The target is an RNA-binding protein from Bacteroidota. Its site is a largely helical surface where hydrophobic side chains lie among charged ones, and the binder is a nanobody of 125 residues.

Target sequence: MKSKIRKFEPQSVSKVLDEIIQSKALNNGITNARINELWFKLMGNNIFNYTEKISLKGKTLFVSLNNAALREELNYGKERIKKMINDQLGKETIGKVVLC

Starting nanobody: QVQLVESGGGLVQAGGSLRLACIASGRTSSINAMAWFRQAPGKEREFVAAINFVLEVTYYGESVKGRFTISRDNAKNTVYLQMNRLKPEDTAVYFCAASTIKGGLLRDQNVYDFWGQGTQVTVSS

Computed backbone of the complex, before any changes:
Amino acid sequence: MKSKIRKFEPQSVSKVLDEIIQSKALNNGITNARINELWFKLMGNNIFNYTEKISLKGKTLFVSLNNAALREELNYGKERIKKMINDQLGKETIGKVVLC
Amino acid sequence: QVQLVESGGGLVQAGGSLRLACIASGRTSSINAMAWFRQAPGKEREFVAAINFVLEVTYYGESVKGRFTISRDNAKNTVYLQMNRLKPEDTAVYFCAASTIKGGLLRDQNVYDFWGQGTQVTVSS
Repeated sequence: MKSKIRKFEPQSVSKVLDEIIQSKALNNGITNARINELWFKLMGNNIFNYTEKISLKGKTLFVSLNNAALREELNYGKERIKKMINDQLGKETIGKVVLC
Repeated sequence: QVQLVESGGGLVQAGGSLRLACIASGRTSSINAMAWFRQAPGKEREFVAAINFVLEVTYYGESVKGRFTISRDNAKNTVYLQMNRLKPEDTAVYFCAASTIKGGLLRDQNVYDFWGQGTQVTVSS
């Protein structure tokens, strides 16, 4: 389970090298923090009360919502959500959006 | 400051059609969604249809799905409700509403900040 991008671990030369490699492996310039920021920027602040969790796993963006009617409503727009996020990122970072 | 003006209501026989229009004016650049609600005498206001301008999707209340179509004229800040195969239970005052939210539950009347005065639709049997 690799759910944490940044861990509170002691720094060492090997750890610094791992962080550099992970940064280069994230050559798309995307972090979970940036994805969270984009979600609320694009969807507006009032969606905050409905959003439980946002995570990017591979190219799949998972957004957990606490309201079934809202999930149904937004599910019709998930391709547009994908496009809006990718447009802000400047590349095709997100391949699929899952509302759960 | 957004003003909404509905038109197109009237009297029609069951099985007929009507097309409602809602023209938005004022500071319309902040509007991200528009909707139609209706209220029959003695009943609570009911969600009919909505269009989300940001996500480019439409929604319908279950009682009108397949019979009503909401659409937008981007150039005129106008939203339409095409009502086909009208039934006597469609008789109500139809209200246009607009919201500045980008995401949120559009069937919830509380997310709409701007409302028209309504237009009467009467469907005779």

Residues are numbered sequentially along each chain, without an antibody numbering scheme. Every structure and binding effect described here is computed, and none is measured.

At the outset, the binder's CDR2 loop lies against target Met43, Glu73, Tyr76, Arg80, Ile81 and Met84, while CDR3 meets target Met43, Asn46, Ala69, Glu72 and Glu73. Each step makes one or more replacements in the incumbent, the best design so far, and is judged against it.

The first step is L55Q, and predicted binding falls far behind that of the incumbent. Leu55, in the binder's CDR2, packs against target Met43 and Ile81, whereas the glutamine variant cannot be placed on the target with confidence. A polar amide probably suits these hydrophobic neighbours poorly. Leucine stays.

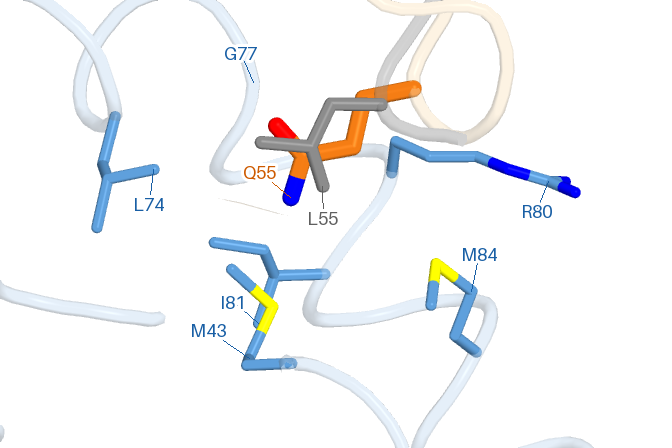
L55Q is shown laid onto the earlier design's pose, with the old side chain gray, the new one orange and target residues, including Met43 and Ile81, blue. Only one of the repeated predictions is pictured each time, with dashes for its possible hydrogen bonds; the discussion ignores those that don't recur across predictions.

K102R/G103V, in CDR3, makes the nanobody a stronger binder in the model. Lys102 rests on target Met43; arginine keeps that contact, adds Gly44 and hydrogen-bonds to the Leu42 backbone. Binder Gly103 has only backbone hydrogen bonds, to target Met43 and Asn46. Valine loses the first but packs against Met43, Ile47 and Leu74, apparently filling a hydrophobic space that glycine leaves empty. Either replacement could be responsible, and the pair becomes the incumbent.

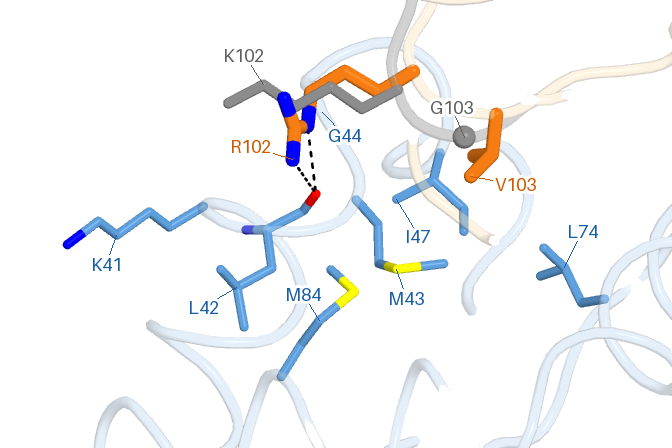
K102R/G103V is shown with target Leu42, Met43, Gly44, Ile47 and Leu74.

With G104V, the binder's predicted hold is essentially unchanged. Like the glycine before it, this CDR3 valine only grazes target Asn46, Leu70 and Glu73. Elsewhere, gains and losses seem to cancel: binder Tyr59, for instance, trades its hydrogen bond to the target Glu73 backbone for one to Glu72. The incumbent stands.

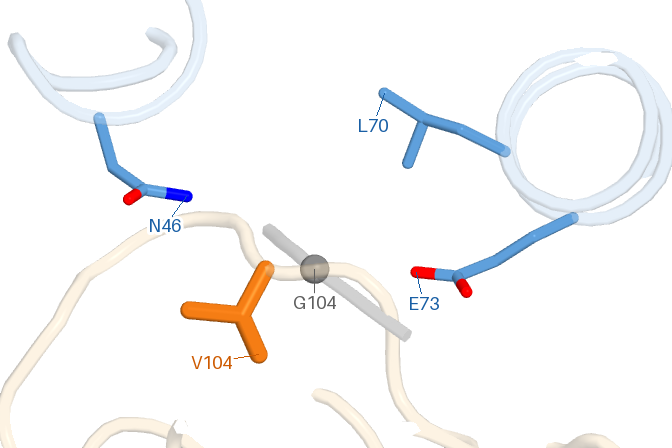
G104V is shown beside target Asn46, Leu70 and Glu73.

R102L/L106Y is expected to leave the nanobody much less able to bind. In the incumbent, Arg102 hydrogen-bonds to the target Leu42 backbone, and the backbone of Leu106 to target Glu73. The variant has no reliable pose. Leucine's side chain cannot donate arginine's hydrogen bond, though the tyrosine may also contribute. Neither is kept.

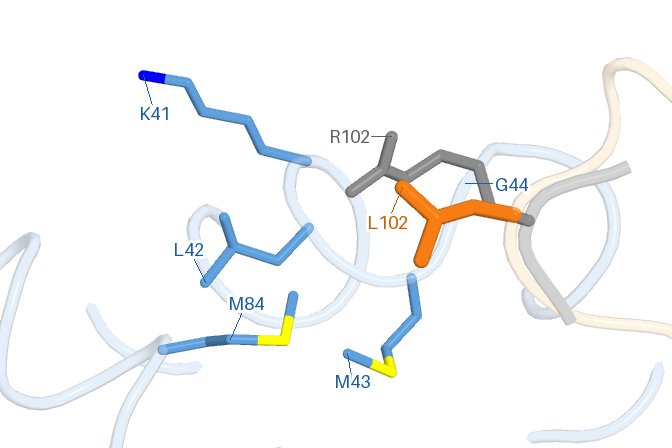
R102L is shown near target Leu42, Met43 and Gly44.

Computed binding by the L55W/G104K variant trails the incumbent's by a wide margin. A bulky ring replaces the leucine against target Met43 and Ile81, and a long, charged chain replaces the glycine near Leu70. Crowding at either spot is plausible, but the model settles on no dependable arrangement that could show it. Both are dropped.

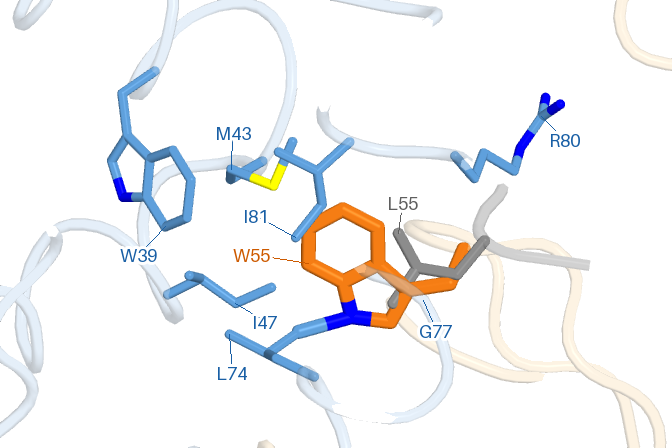
L55W is shown among target Trp39, Met43, Leu74 and Ile81.

R102K/L105G yields a far weaker predicted binder. Lysine hydrogen-bonds to the backbone of target Lys41 instead of Leu42 and loses contact with Gly44. Glycine gives up the packing of CDR3 Leu105 against target Ala69 and Leu70. Backbone bonds to target Glu73 shift from binder residue 106 to 104 and 105, which apparently cannot make up for the lost side-chain contacts. The incumbent remains.

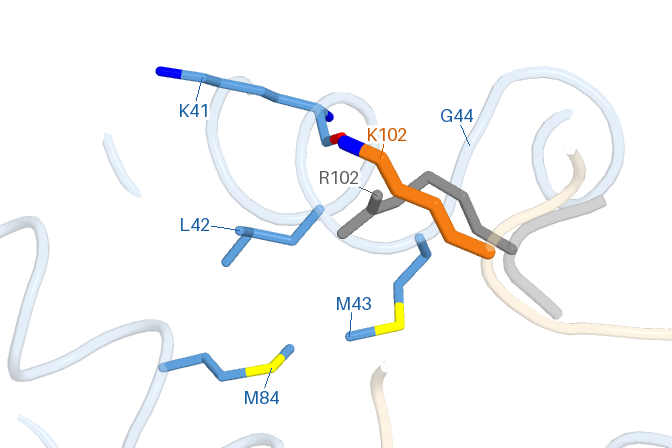
R102K is shown with target Lys41, Leu42, Met43 and Gly44.

With R102Y, the modelled hold loosens sharply, and no trustworthy pose emerges. This single replacement isolates the value of binder Arg102. A rigid, neutral ring presumably cannot imitate a flexible chain that lies along target Met43 and Gly44 and offers a charged donor to the backbone. Arginine is retained.

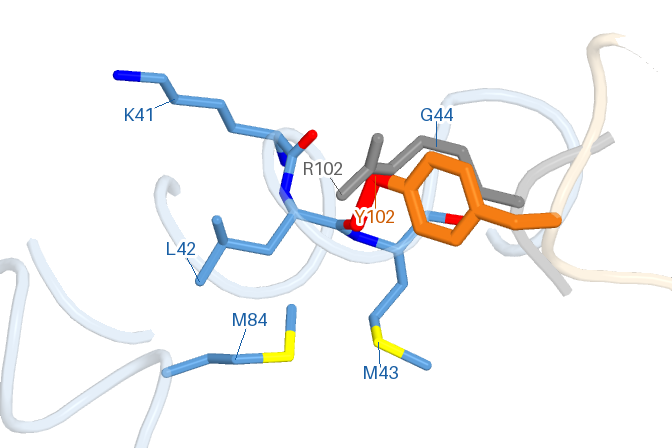
R102Y is shown near target Leu42, Met43 and Gly44.

The L55R/R102L variant is predicted to be much less capable of binding. It brings a charge to the position facing target Met43 and Ile81 and removes the donor facing the Leu42 backbone. Both look like mismatches, but the placement is too uncertain to separate them, and the pair is discarded.

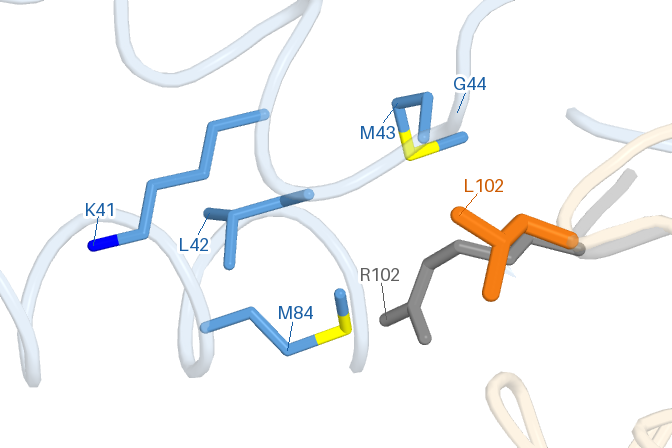
R102L is shown near target Leu42, Met43 and Gly44, with the variant laid onto the earlier design's pose.

Predicted binding by V54G/Y59R, both in CDR2, falls short of the incumbent's. Glycine keeps the backbone hydrogen bond of Val54 to target Arg80 but loses its packing on Met84. Arginine lies against target Glu73 and Tyr76, as Tyr59 does, without tyrosine's bond to the Glu73 backbone. Binder Arg102 also loses its bond to target Leu42. A little extra CDR3 packing does not seem to compensate, and the incumbent stays.

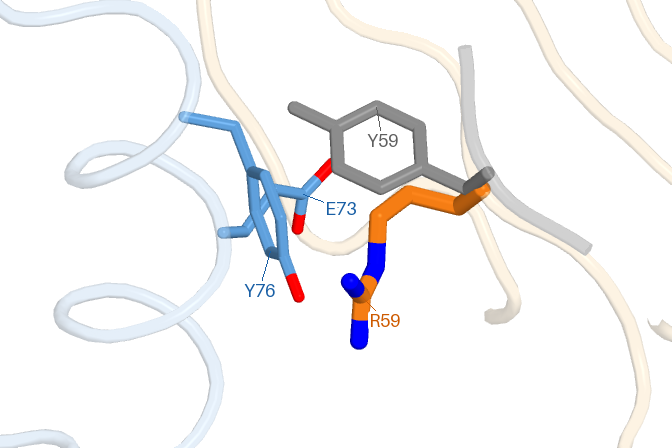
Y59R is shown beside target Glu73 and Tyr76.

I101E/R102K leaves the nanobody a weaker binder by computation. In CDR3, glutamate exchanges isoleucine's packing on target Asn46 for a hydrogen bond, while lysine again bonds to the target Lys41 backbone instead of Leu42. A new hydrogen bond need not help, since polar groups must shed water to form it. The loss cannot be assigned to either replacement, and neither is adopted.

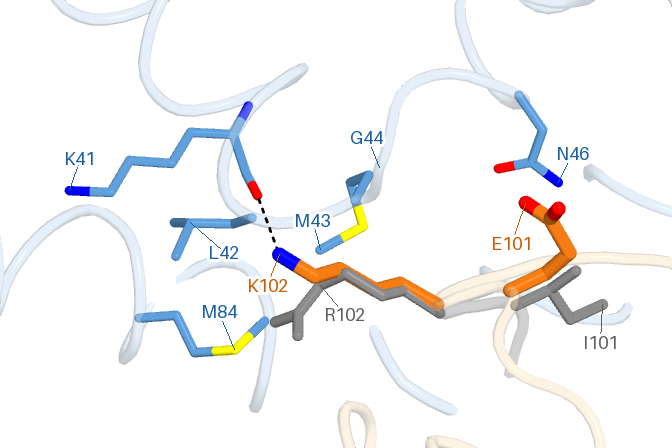
I101E/R102K is shown with target Lys41, Leu42, Met43 and Asn46.

With N52S, the predicted hold tightens. Neither asparagine nor serine at this CDR2 position makes a lasting contact with the target, so direct contacts do not explain the gain. Binder Val103 does acquire a backbone-to-backbone hydrogen bond with target Met43, suggesting that the smaller residue lets the loops settle differently. This variant becomes the incumbent.

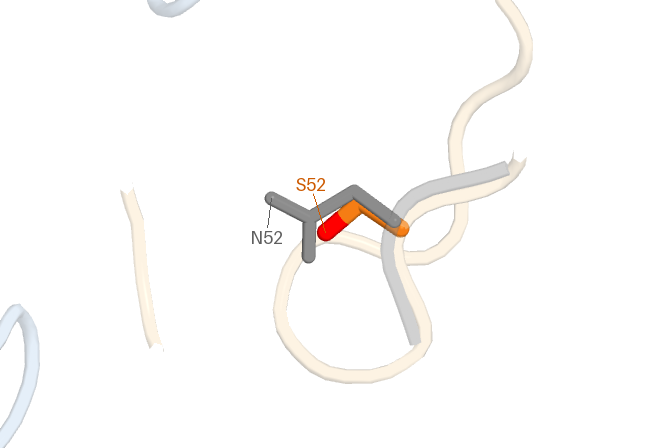
N52S is shown with no target residue close enough to be drawn.

Y59N is expected to leave the nanobody less able to bind. Binder Tyr59 packs against target Glu73 and Tyr76 and hydrogen-bonds to the Glu73 backbone, while asparagine scarcely reaches either residue. Polarity alone seems insufficient without the ring's length and breadth. Tyrosine stays.

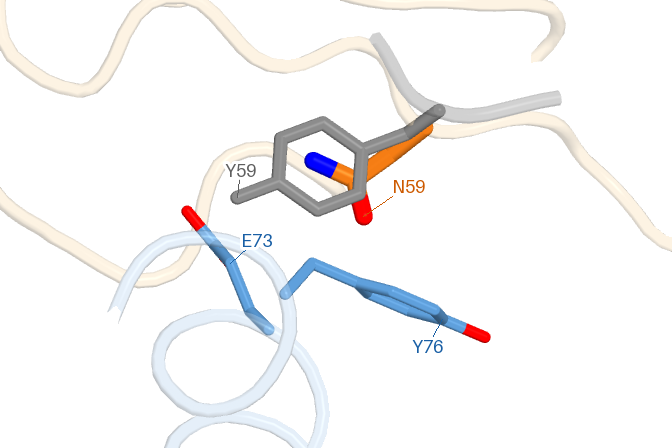
Y59N is shown beside target Glu73 and Tyr76.

Modelled binding by L105F/L106Y resembles that of the incumbent. Phenylalanine keeps leucine's contact with target Leu70, exchanges Ala69 for Tyr50 and Asn67, and adds a backbone hydrogen bond to Glu73. Tyrosine at binder position 106 merely preserves the backbone bond to Glu73. The broader contact brings no net gain in this pairing, so the incumbent stands.

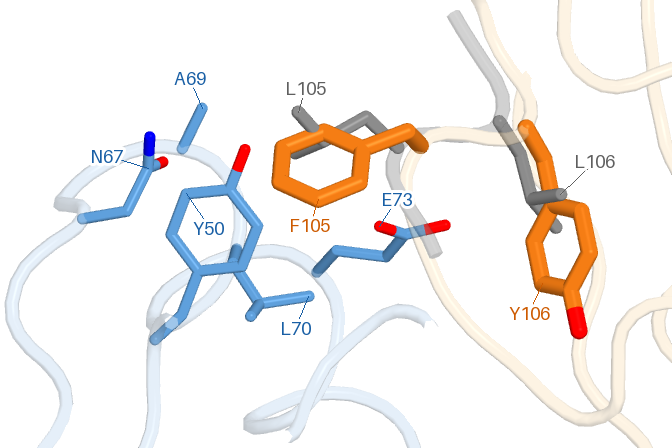
L105F/L106Y is shown with target Tyr50, Asn67, Leu70 and Glu73.

L105F/R107K produces a stronger predicted binder. Phenylalanine again packs on target Tyr50, Asn67 and Leu70, with its backbone bonded to Glu73. CDR3 Arg107, by now salt-bridged to target Glu73, gives way to a lysine with no stable contact. Binder Leu55 shifts from target Met43 to Leu74 and Gly77, Arg102 gains packing on Leu42, and Val103 loses its backbone bond to Met43. The ring's value may depend on its neighbours, or the lysine may help indirectly. Both replacements are carried forward.

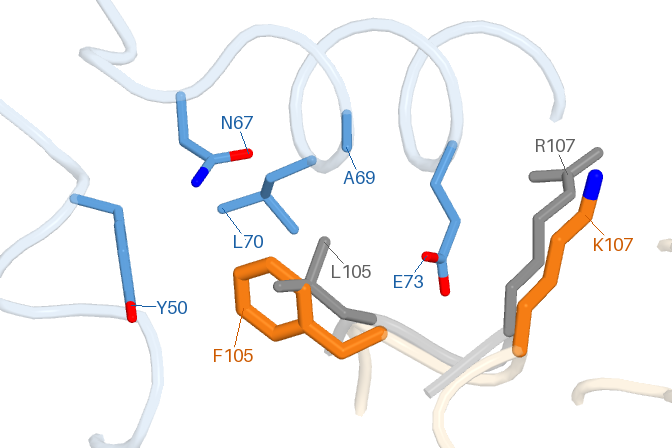
L105F/R107K is shown with target Tyr50, Asn67, Leu70 and Glu73.

With Y59V/F105M, the computed hold loosens greatly. Valine sustains none of the contacts that binder Tyr59 makes with target Glu73 and Tyr76. Methionine still touches target Asn67 and Leu70 but loses Tyr50 and the backbone bond to Glu73. Removing both aromatic rings probably weakens two anchors at once, and the variant is set aside.

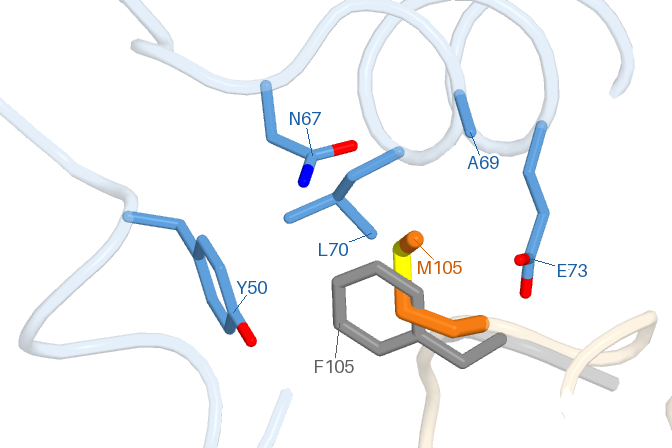
F105M is shown with target Tyr50, Asn67, Leu70 and Glu73.

L55I/Y59H is predicted to leave the nanobody far less able to bind. Isoleucine keeps leucine's contacts with target Leu74, Gly77 and Ile81 and adds Met43. Histidine still meets target Glu73 but loses Tyr76 and the backbone hydrogen bond. The contacts point to the shorter ring, although isoleucine's different branching may also cost something. The incumbent remains.

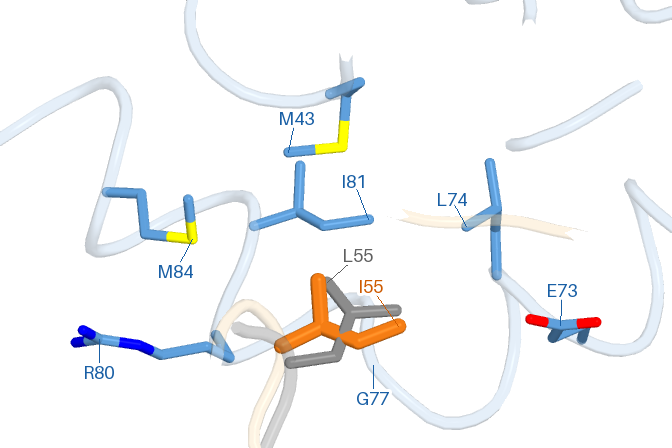
L55I is shown among target Met43, Leu74, Gly77 and Ile81.

Predicted binding by R102K/F105L lags behind the incumbent's. Both positions revert to their starting residues: lysine bonds to the target Lys41 backbone and lets go of Leu42, while leucine returns to Ala69 and Leu70, losing Tyr50, Asn67 and the bond to Glu73. This supports binder Arg102 and Phe105 as a pair, and both stay.

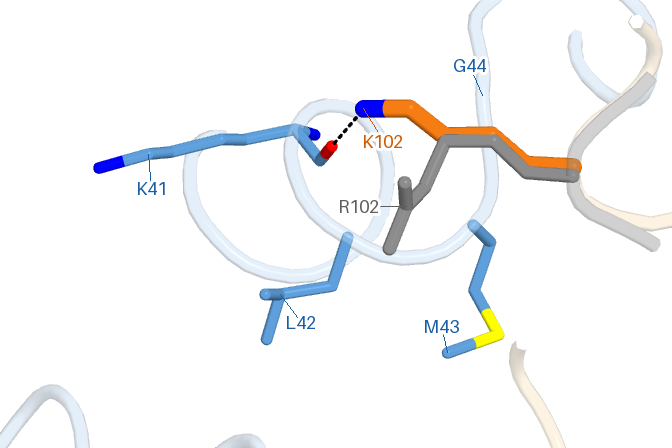
R102K is shown with target Lys41, Leu42, Met43 and Gly44.

R102V makes a much weaker binder in the model. Valine only brushes target Leu42 and Met43, and binder Leu55 loses contact with target Leu74. The short side chain has neither arginine's reach nor its hydrogen-bond donors, which likely explains the drop. It is not kept.

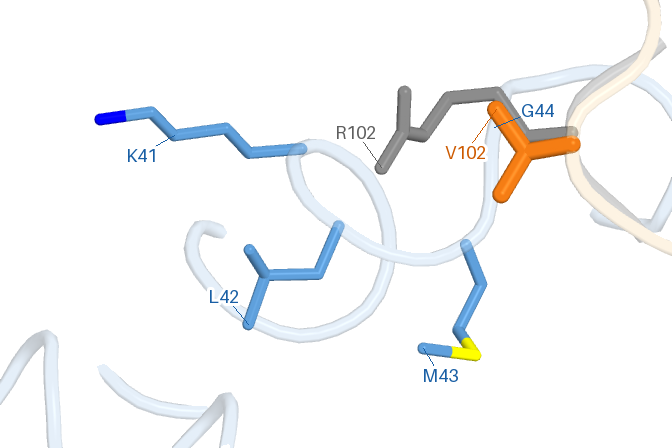
R102V is shown near target Leu42, Met43 and Gly44.

The best design overall carries N52S/K102R/G103V/L105F/R107K. It is predicted to bind far better than the starting nanobody, with a confidently modelled interface.

Final nanobody: QVQLVESGGGLVQAGGSLRLACIASGRTSSINAMAWFRQAPGKEREFVAAISFVLEVTYYGESVKGRFTISRDNAKNTVYLQMNRLKPEDTAVYFCAASTIRVGFLKDQNVYDFWGQGTQVTVSS

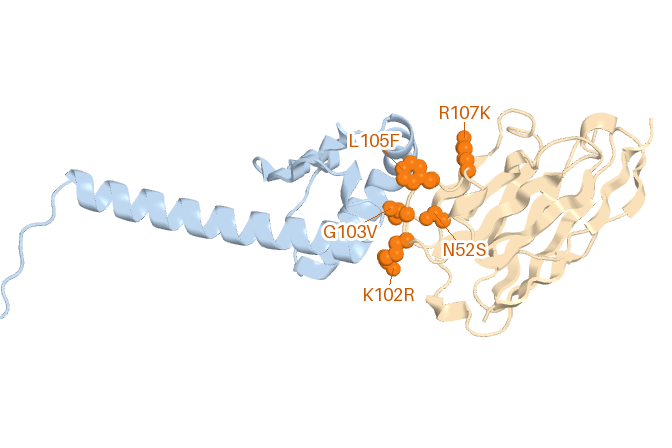
The whole final complex is shown with the target pale blue, the binder pale orange and the side chains that differ from the start as orange spheres.

Against this target, the predictions favor hydrophobic packing flanked by hydrogen bonds to the target's backbone. In the binder's CDR3, they favor arginine at 102, reaching target Leu42; valine at 103, against Met43, Ile47 and Leu74; and phenylalanine at 105, against Tyr50, Asn67 and Leu70. The valine and phenylalanine are supported only in combination with other replacements. The backbones of binder residues 105 and 106 hold target Glu73, while the salt bridge from 107 appears dispensable.

In CDR2, the predictions favor leucine at 55 for the patch around target Ile81, tyrosine at 59 to span Glu73 and Tyr76, and serine at 52, outside the direct interface. Binder Val54, Glu56 and Val57 retain their contacts with target Met84, Arg80 and Tyr76, respectively. The predictions argue against a polar residue at binder position 55, uncharged side chains at 102, giving up the tyrosine at 59, and stripping hydrophobic bulk from 105.